The target was 3-oxoacyl-ACP synthase from Bacillus.

Target sequence: MIQEQTKIPRPILTQDAKERIENKLLISYLGEEEVLLTYYKDGYLYKNYITVADINPLNKTITCTDVVFHNQRMFKFGDVVEVE

Starting nanobody (VHH) sequence: QVQLQESGGGLVEAGGSLRLSCLGSGLSISTYVLGWFRQAPGKEREFVASIASSDSYPNYADSVKGRFTISRDNAKNTVYLQMSSLKPEDTAVYYCAGVDTDGQKVWGQGTQVTVSS

None of these binders was made or assayed, so all structures and outcomes are computed predictions.

## Arginine at 53

Replacing the binder's serine 53 with arginine in CDR2 (residues are numbered sequentially along each chain) gave higher predicted affinity. Ser53 had only grazed target Glu22, whereas the longer, positively charged arginine formed a salt bridge with it. Binder Val33, Phe47 and Ala52 also gained contacts with target Ile27, Glu33 and Asn23, respectively. This variant became the current lead.

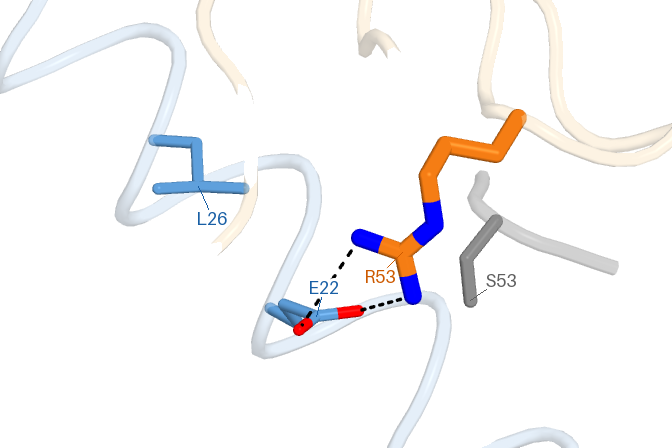
Serine 53 to arginine beside target Glu22 and Leu26, with the old side chain in gray, the new one in orange and target residues in blue. Each close-up shows one of several predicted models, with close polar atoms joined by dashes; the description keeps to bonds found in a majority of the models.

## Glutamate at 53

Changing arginine 53 to glutamate made a far poorer predicted binder. The variant could not be placed reliably on the target. A likely cause was the charge reversal, which put an acid where arginine had paired with target Glu22. Arg53 stayed.

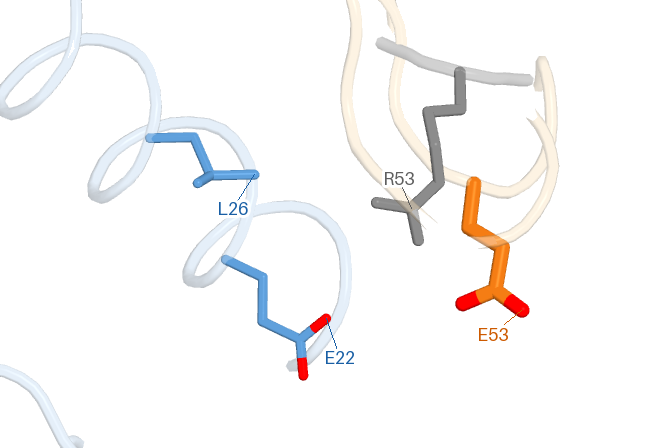
Arginine 53 to glutamate, with target Glu22 and Leu26.

## Positions 50 and 51

With serine 50 to lysine and isoleucine 51 to glutamine, both in CDR2, the variant came out far behind in the prediction and was dropped. Ser50 had rested against target Ile27, and Ile51 had just brushed target Asn23. No dependable binding arrangement emerged afterward. Lysine may have been too long for the space, but neither replacement was tried alone.

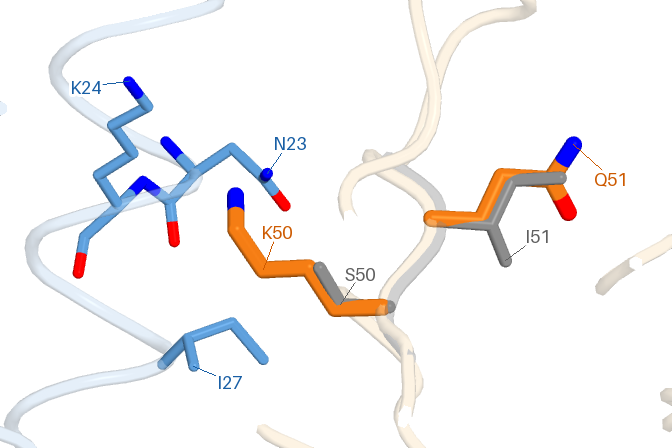
Serine 50 to lysine and isoleucine 51 to glutamine, overlaid on the earlier design's pose near target Asn23, Lys24 and Ile27.

## Asparagine at 101

Threonine 101 to asparagine, in CDR3, left predicted affinity about the same. Both small polar side chains skimmed target Glu22, Ile55 and Pro57, and asparagine added only a marginal contact with target Leu26. The current lead kept Thr101.

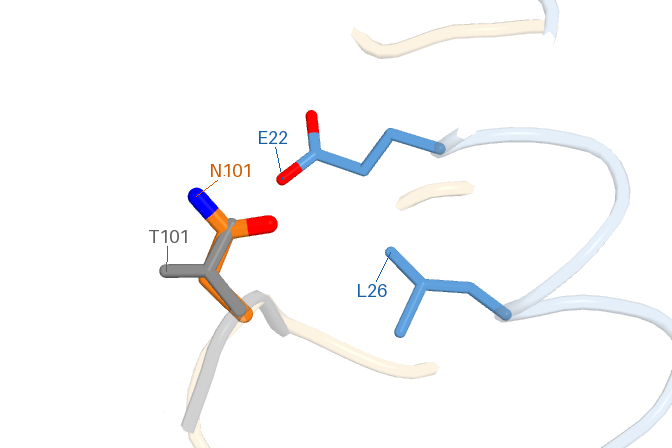
Threonine 101 to asparagine, near target Glu22 and Leu26.

## Threonine at 51

Isoleucine 51 to threonine came out roughly level in the prediction and was not adopted. This CDR2 position lost its faint contact with target Asn23, and neighboring binder Ala52 stopped resting against the same residue. Neither contact appeared to contribute much.

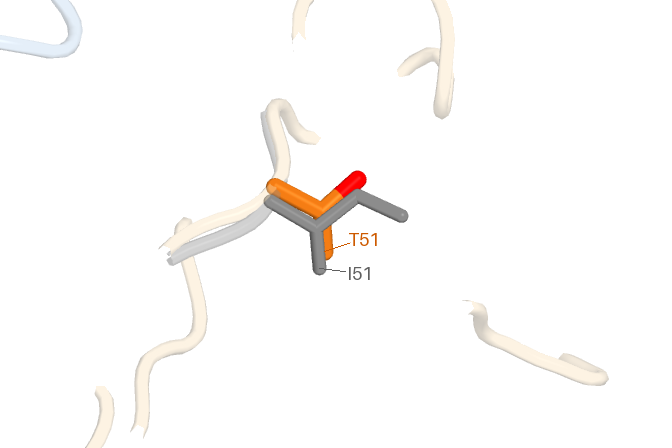
Isoleucine 51 to threonine, with no target residue near enough to draw.

## Positions 33, 53, 99 and 101

This variant combined valine 33 to isoleucine, arginine 53 to glutamate, valine 99 to isoleucine and threonine 101 to arginine, and its predicted affinity was far lower. In the current lead, Val33 of CDR1 lay against target Asn23, Leu26 and Ile27, and Val99 of CDR3 against target Leu26, Tyr29 and Leu30. The variant's own placement was too uncertain to interpret. Glu53 alone had caused a similar drop and could have masked the effects of the others. The set was discarded.

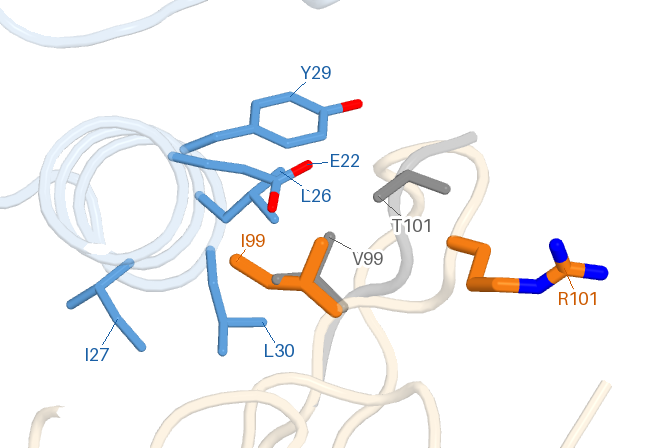
Valine 99 to isoleucine and threonine 101 to arginine, overlaid on the earlier design's pose near target Glu22, Leu26, Ile27, Tyr29 and Leu30.

## Phenylalanine at 102

Aspartate 102 to phenylalanine, in CDR3, was expected to enhance affinity. Aspartate had scarcely reached Pro57, in a target loop, while phenylalanine settled against it. Aromatic rings pair well with the nonpolar ring of proline, which plausibly explained the gain. Phe102 joined Arg53 in the current lead.

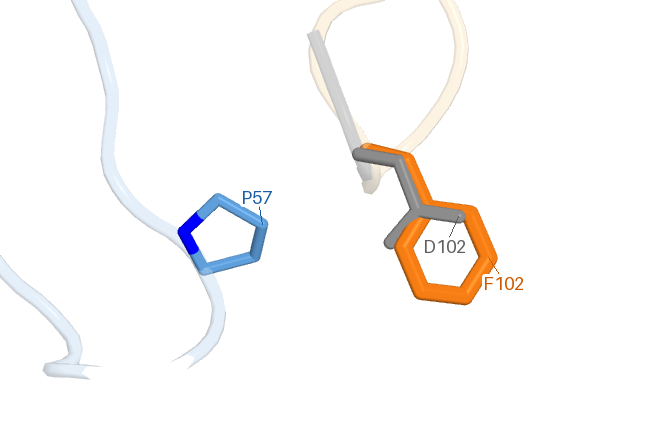
Aspartate 102 to phenylalanine, beside target Pro57.

## Isoleucine at 33

On its own, valine 33 to isoleucine lowered predicted affinity. Valine contacted target Asn23 and Ile27 in the current lead's model, and isoleucine kept both while adding target Leu26. The contacts therefore did not explain the loss, although the extra methyl group may have fitted awkwardly against the helix. Val33 was retained.

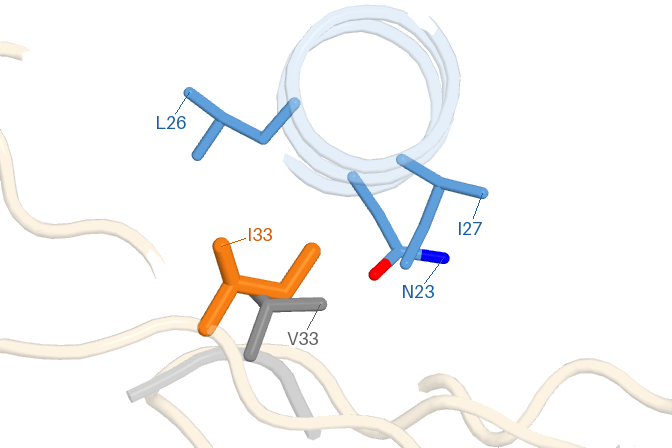
Valine 33 to isoleucine, with target Asn23, Leu26 and Ile27.

## Positions 58 and 101

Proline 58 to threonine in CDR2, together with threonine 101 to arginine in CDR3, came out ahead in the prediction. Position 58 had no consistent target contact before or after, and Arg101 kept only a glancing one with target Pro57. The gains lay elsewhere: binder Ala52 met target Glu19, binder Ser56 hydrogen-bonded to that glutamate, and binder Tyr57 leaned on target Asn23. Removing the rigid proline may have let CDR2 adjust, but the two effects were not separated. Both replacements were carried forward.

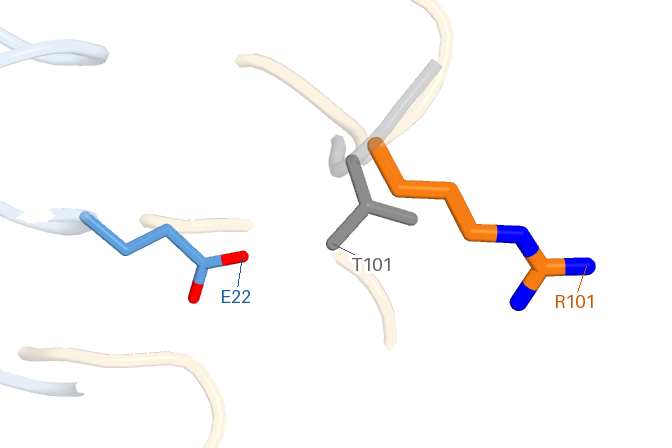
Threonine 101 to arginine, shown with target Glu22.

## Isoleucine at 99

Predicted affinity was essentially unchanged by valine 99 to isoleucine. Either side chain lay against target Leu26, Tyr29 and Leu30, suggesting that this hydrophobic patch had room for another methyl group but gained little from it. The current lead stayed as it was.

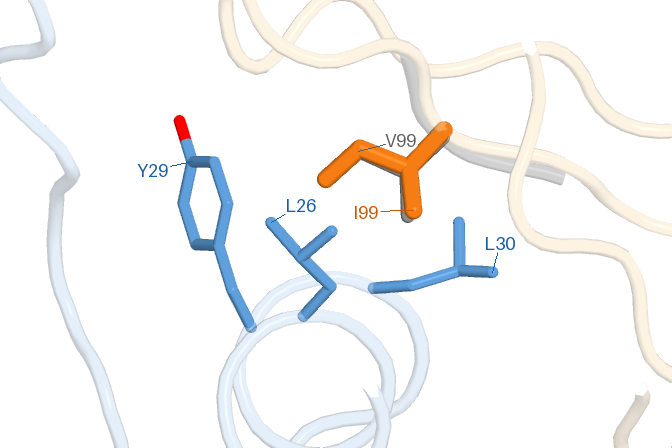
Valine 99 to isoleucine, beside target Leu26, Tyr29 and Leu30.

## Positions 33 and 53

Pairing valine 33 to isoleucine with arginine 53 to glutamate was expected to reduce affinity sharply. The salt bridge to target Glu22 vanished, and Glu53 found no lasting partner. Ile33 kept target Leu26 but lost Asn23 and Ile27, while binder Phe47 and Ala52 parted from target Glu33 and Glu19, respectively. Each replacement had already been unfavorable alone, and neither was kept.

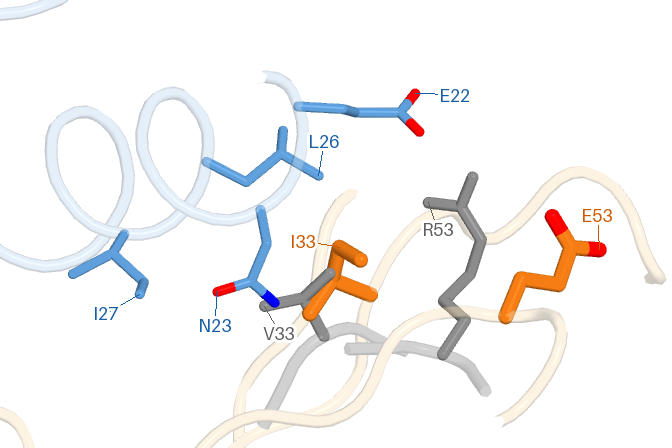
Valine 33 to isoleucine and arginine 53 to glutamate, with target Glu22, Asn23, Leu26 and Ile27.

## Positions 33 and 52

Valine 33 to leucine and alanine 52 to lysine together produced a much poorer predicted binder, which was set aside. Where alanine had simply touched target Glu19, Lys52 formed salt bridges with both Glu19 and Glu22. However, binder Arg53 lost its bridge to Glu22, and binder Ser56 its hydrogen bond to Glu19. Of valine's target partners, Leu33 retained only Leu26. Lysine may have displaced existing interactions, though a poor fit of leucine could also have contributed.

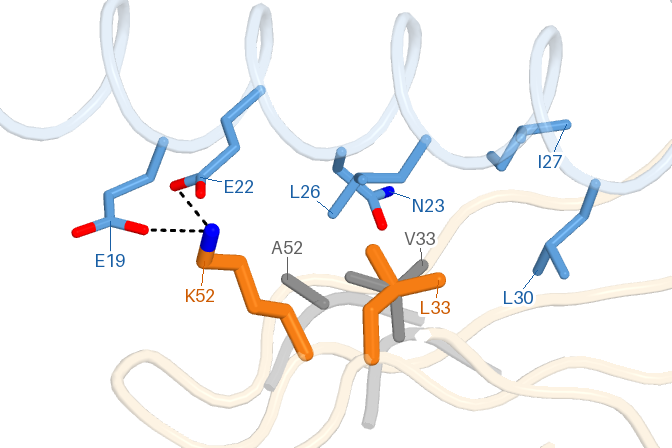
Valine 33 to leucine and alanine 52 to lysine, with target Glu19, Glu22, Asn23, Leu26, Ile27 and Leu30.

## Positions 33, 50, 59 and 105

A variant carrying valine 33 to asparagine, serine 50 to leucine, asparagine 59 to glutamate and lysine 105 to leucine fell far behind in the prediction. Asn33 hydrogen-bonded to target Glu22 and Asn23 but gave up Leu26 and Ile27. Leu50 traded a hydrogen bond to target Asn23 for broader nonpolar contact, and Glu59 reached target Ile27. Binder Arg45 gained a hydrogen bond to the target's Leu30 backbone and a salt bridge to its Glu32.

Meanwhile, Leu105 lost lysine's hold on target Tyr29, including a hydrogen bond to its backbone. Binder Ala97 left target Leu30, and binder Val99 left both Tyr29 and Leu30. The new interactions apparently could not offset this loosening of CDR3, and none of the replacements was kept.

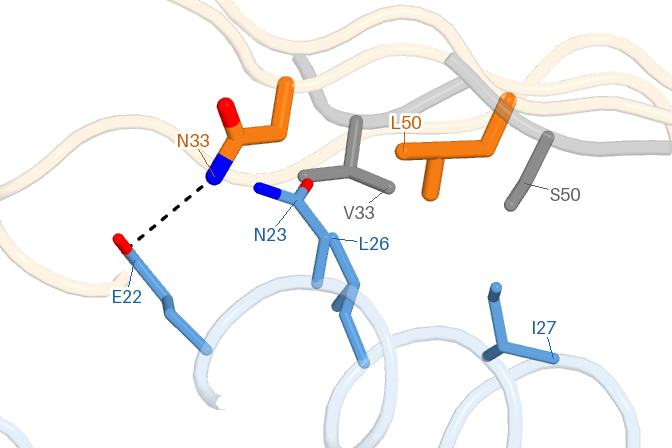
Valine 33 to asparagine and serine 50 to leucine, near target Glu22, Asn23, Leu26 and Ile27.

## Positions 57 and 106

After tyrosine 57 to tryptophan in CDR2 and valine 106 to glutamate in CDR3, predicted affinity was lower. Tryptophan kept tyrosine's contacts with target Arg20 and Asn23 and added Lys24, but binder Ala52 and Ser56 both lost target Glu19. Position 106 stayed at the fringe of target Leu30. The larger ring may have shifted CDR2, although an effect of the new charge could not be excluded. The current lead was unchanged.

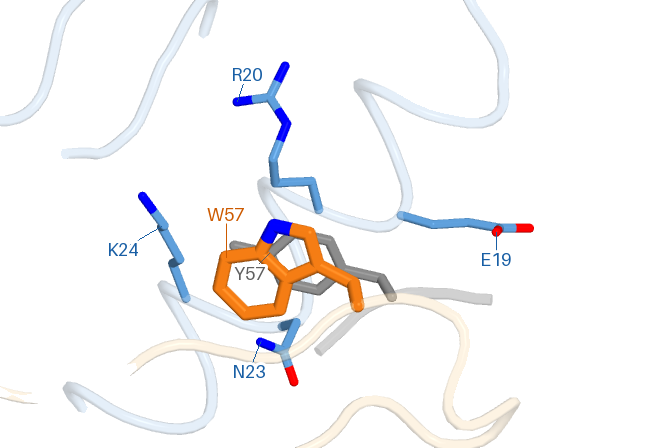
Tyrosine 57 to tryptophan, with target Glu19, Arg20, Asn23 and Lys24.

## Positions 52 and 99

Alanine 52 to tyrosine plus valine 99 to tyrosine was expected to reduce affinity greatly. Ala52 had sat against target Glu19, and Val99 against target Leu26, Tyr29 and Leu30. With both tyrosines present, no trustworthy complex was obtained, perhaps because one or both rings were too bulky. Neither was adopted.

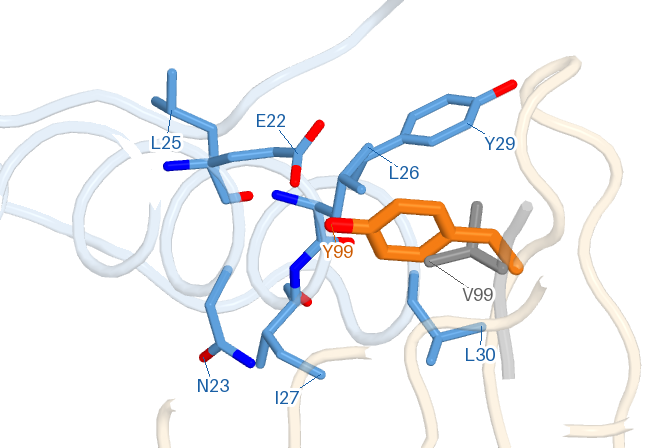
Valine 99 to tyrosine, overlaid on the earlier design's pose among target residues including Leu26, Tyr29 and Leu30.

## Positions 34, 52, 99 and 100

Leucine 34 to methionine, alanine 52 to serine, valine 99 to isoleucine and aspartate 100 to serine together made a better predicted binder. Met34 in CDR1 lost a faint contact with target Ile27, and Ser52 only skimmed target Glu19 and Asn23, where alanine had rested on Glu19. Ile99 kept valine's partners, and Ser100, like aspartate, hardly reached target Leu26. These contacts did not explain the gain. Since Ile99 alone had been neutral, the other replacements or the combination probably mattered. All four entered the current lead.

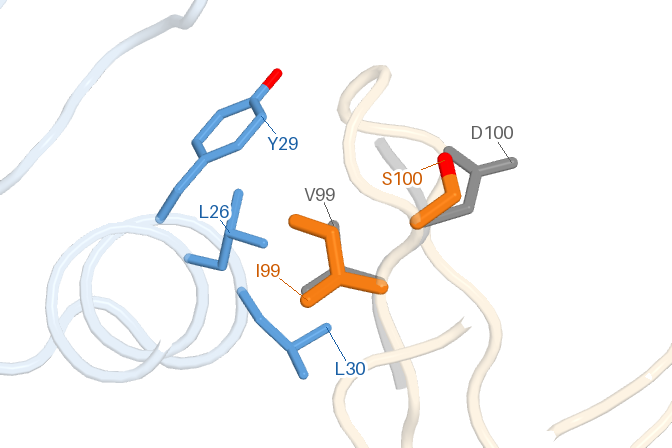
Valine 99 to isoleucine and aspartate 100 to serine, near target Leu26, Tyr29 and Leu30.

## The resulting design

The best design overall carried Met34, Ser52, Arg53, Thr58, Ile99, Ser100, Arg101 and Phe102. It came out far ahead of the starting nanobody in the prediction, with a confidently modelled interface.

Final sequence: QVQLQESGGGLVEAGGSLRLSCLGSGLSISTYVMGWFRQAPGKEREFVASISRSDSYTNYADSVKGRFTISRDNAKNTVYLQMSSLKPEDTAVYYCAGISRFGQKVWGQGTQVTVSS

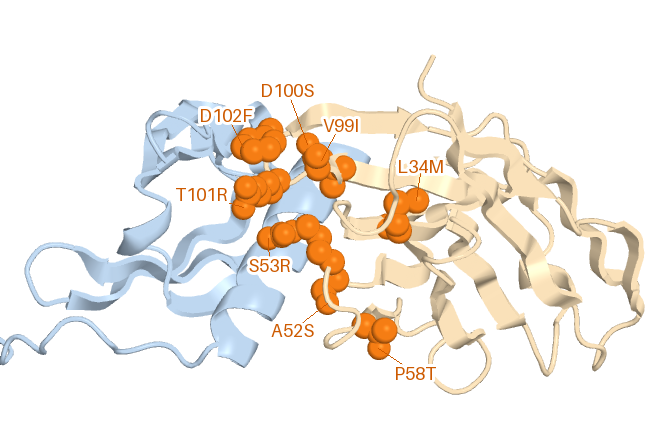
The whole final complex, with the target in pale blue, the binder in pale orange and side chains that differ from the start as orange spheres.

## What the predictions favored

The predictions favored nonpolar cover for the target's helical Leu26, Ile27, Tyr29 and Leu30. The binder supplied it through Val33, Ala97, valine or isoleucine at 99, and framework Phe37, Phe47 and Trp107, while its Lys105 hydrogen-bonded to the backbone of target Tyr29. An aromatic ring at binder position 102 extended the interface to target Pro57.

Along the polar part of the helical surface, the preferred binder had arginine at 53 facing target Glu22. Small hydrogen-bonding serines linked binder position 50 to target Asn23, and positions 54 and 56 to target Glu19. Binder Tyr57 lay across target Arg20, Asn23 and Lys24.

The clearest things to avoid in the binder were glutamate at 53 and isoleucine at 33, each unfavorable alone, and every variant that replaced Val33 came out behind in the prediction. Larger side chains at 50 or 52, tryptophan at 57, tyrosine at 99 and leucine at 105 were also suspect, though tried only in combinations. Added contacts were no guarantee of higher predicted affinity, particularly when established ones were lost.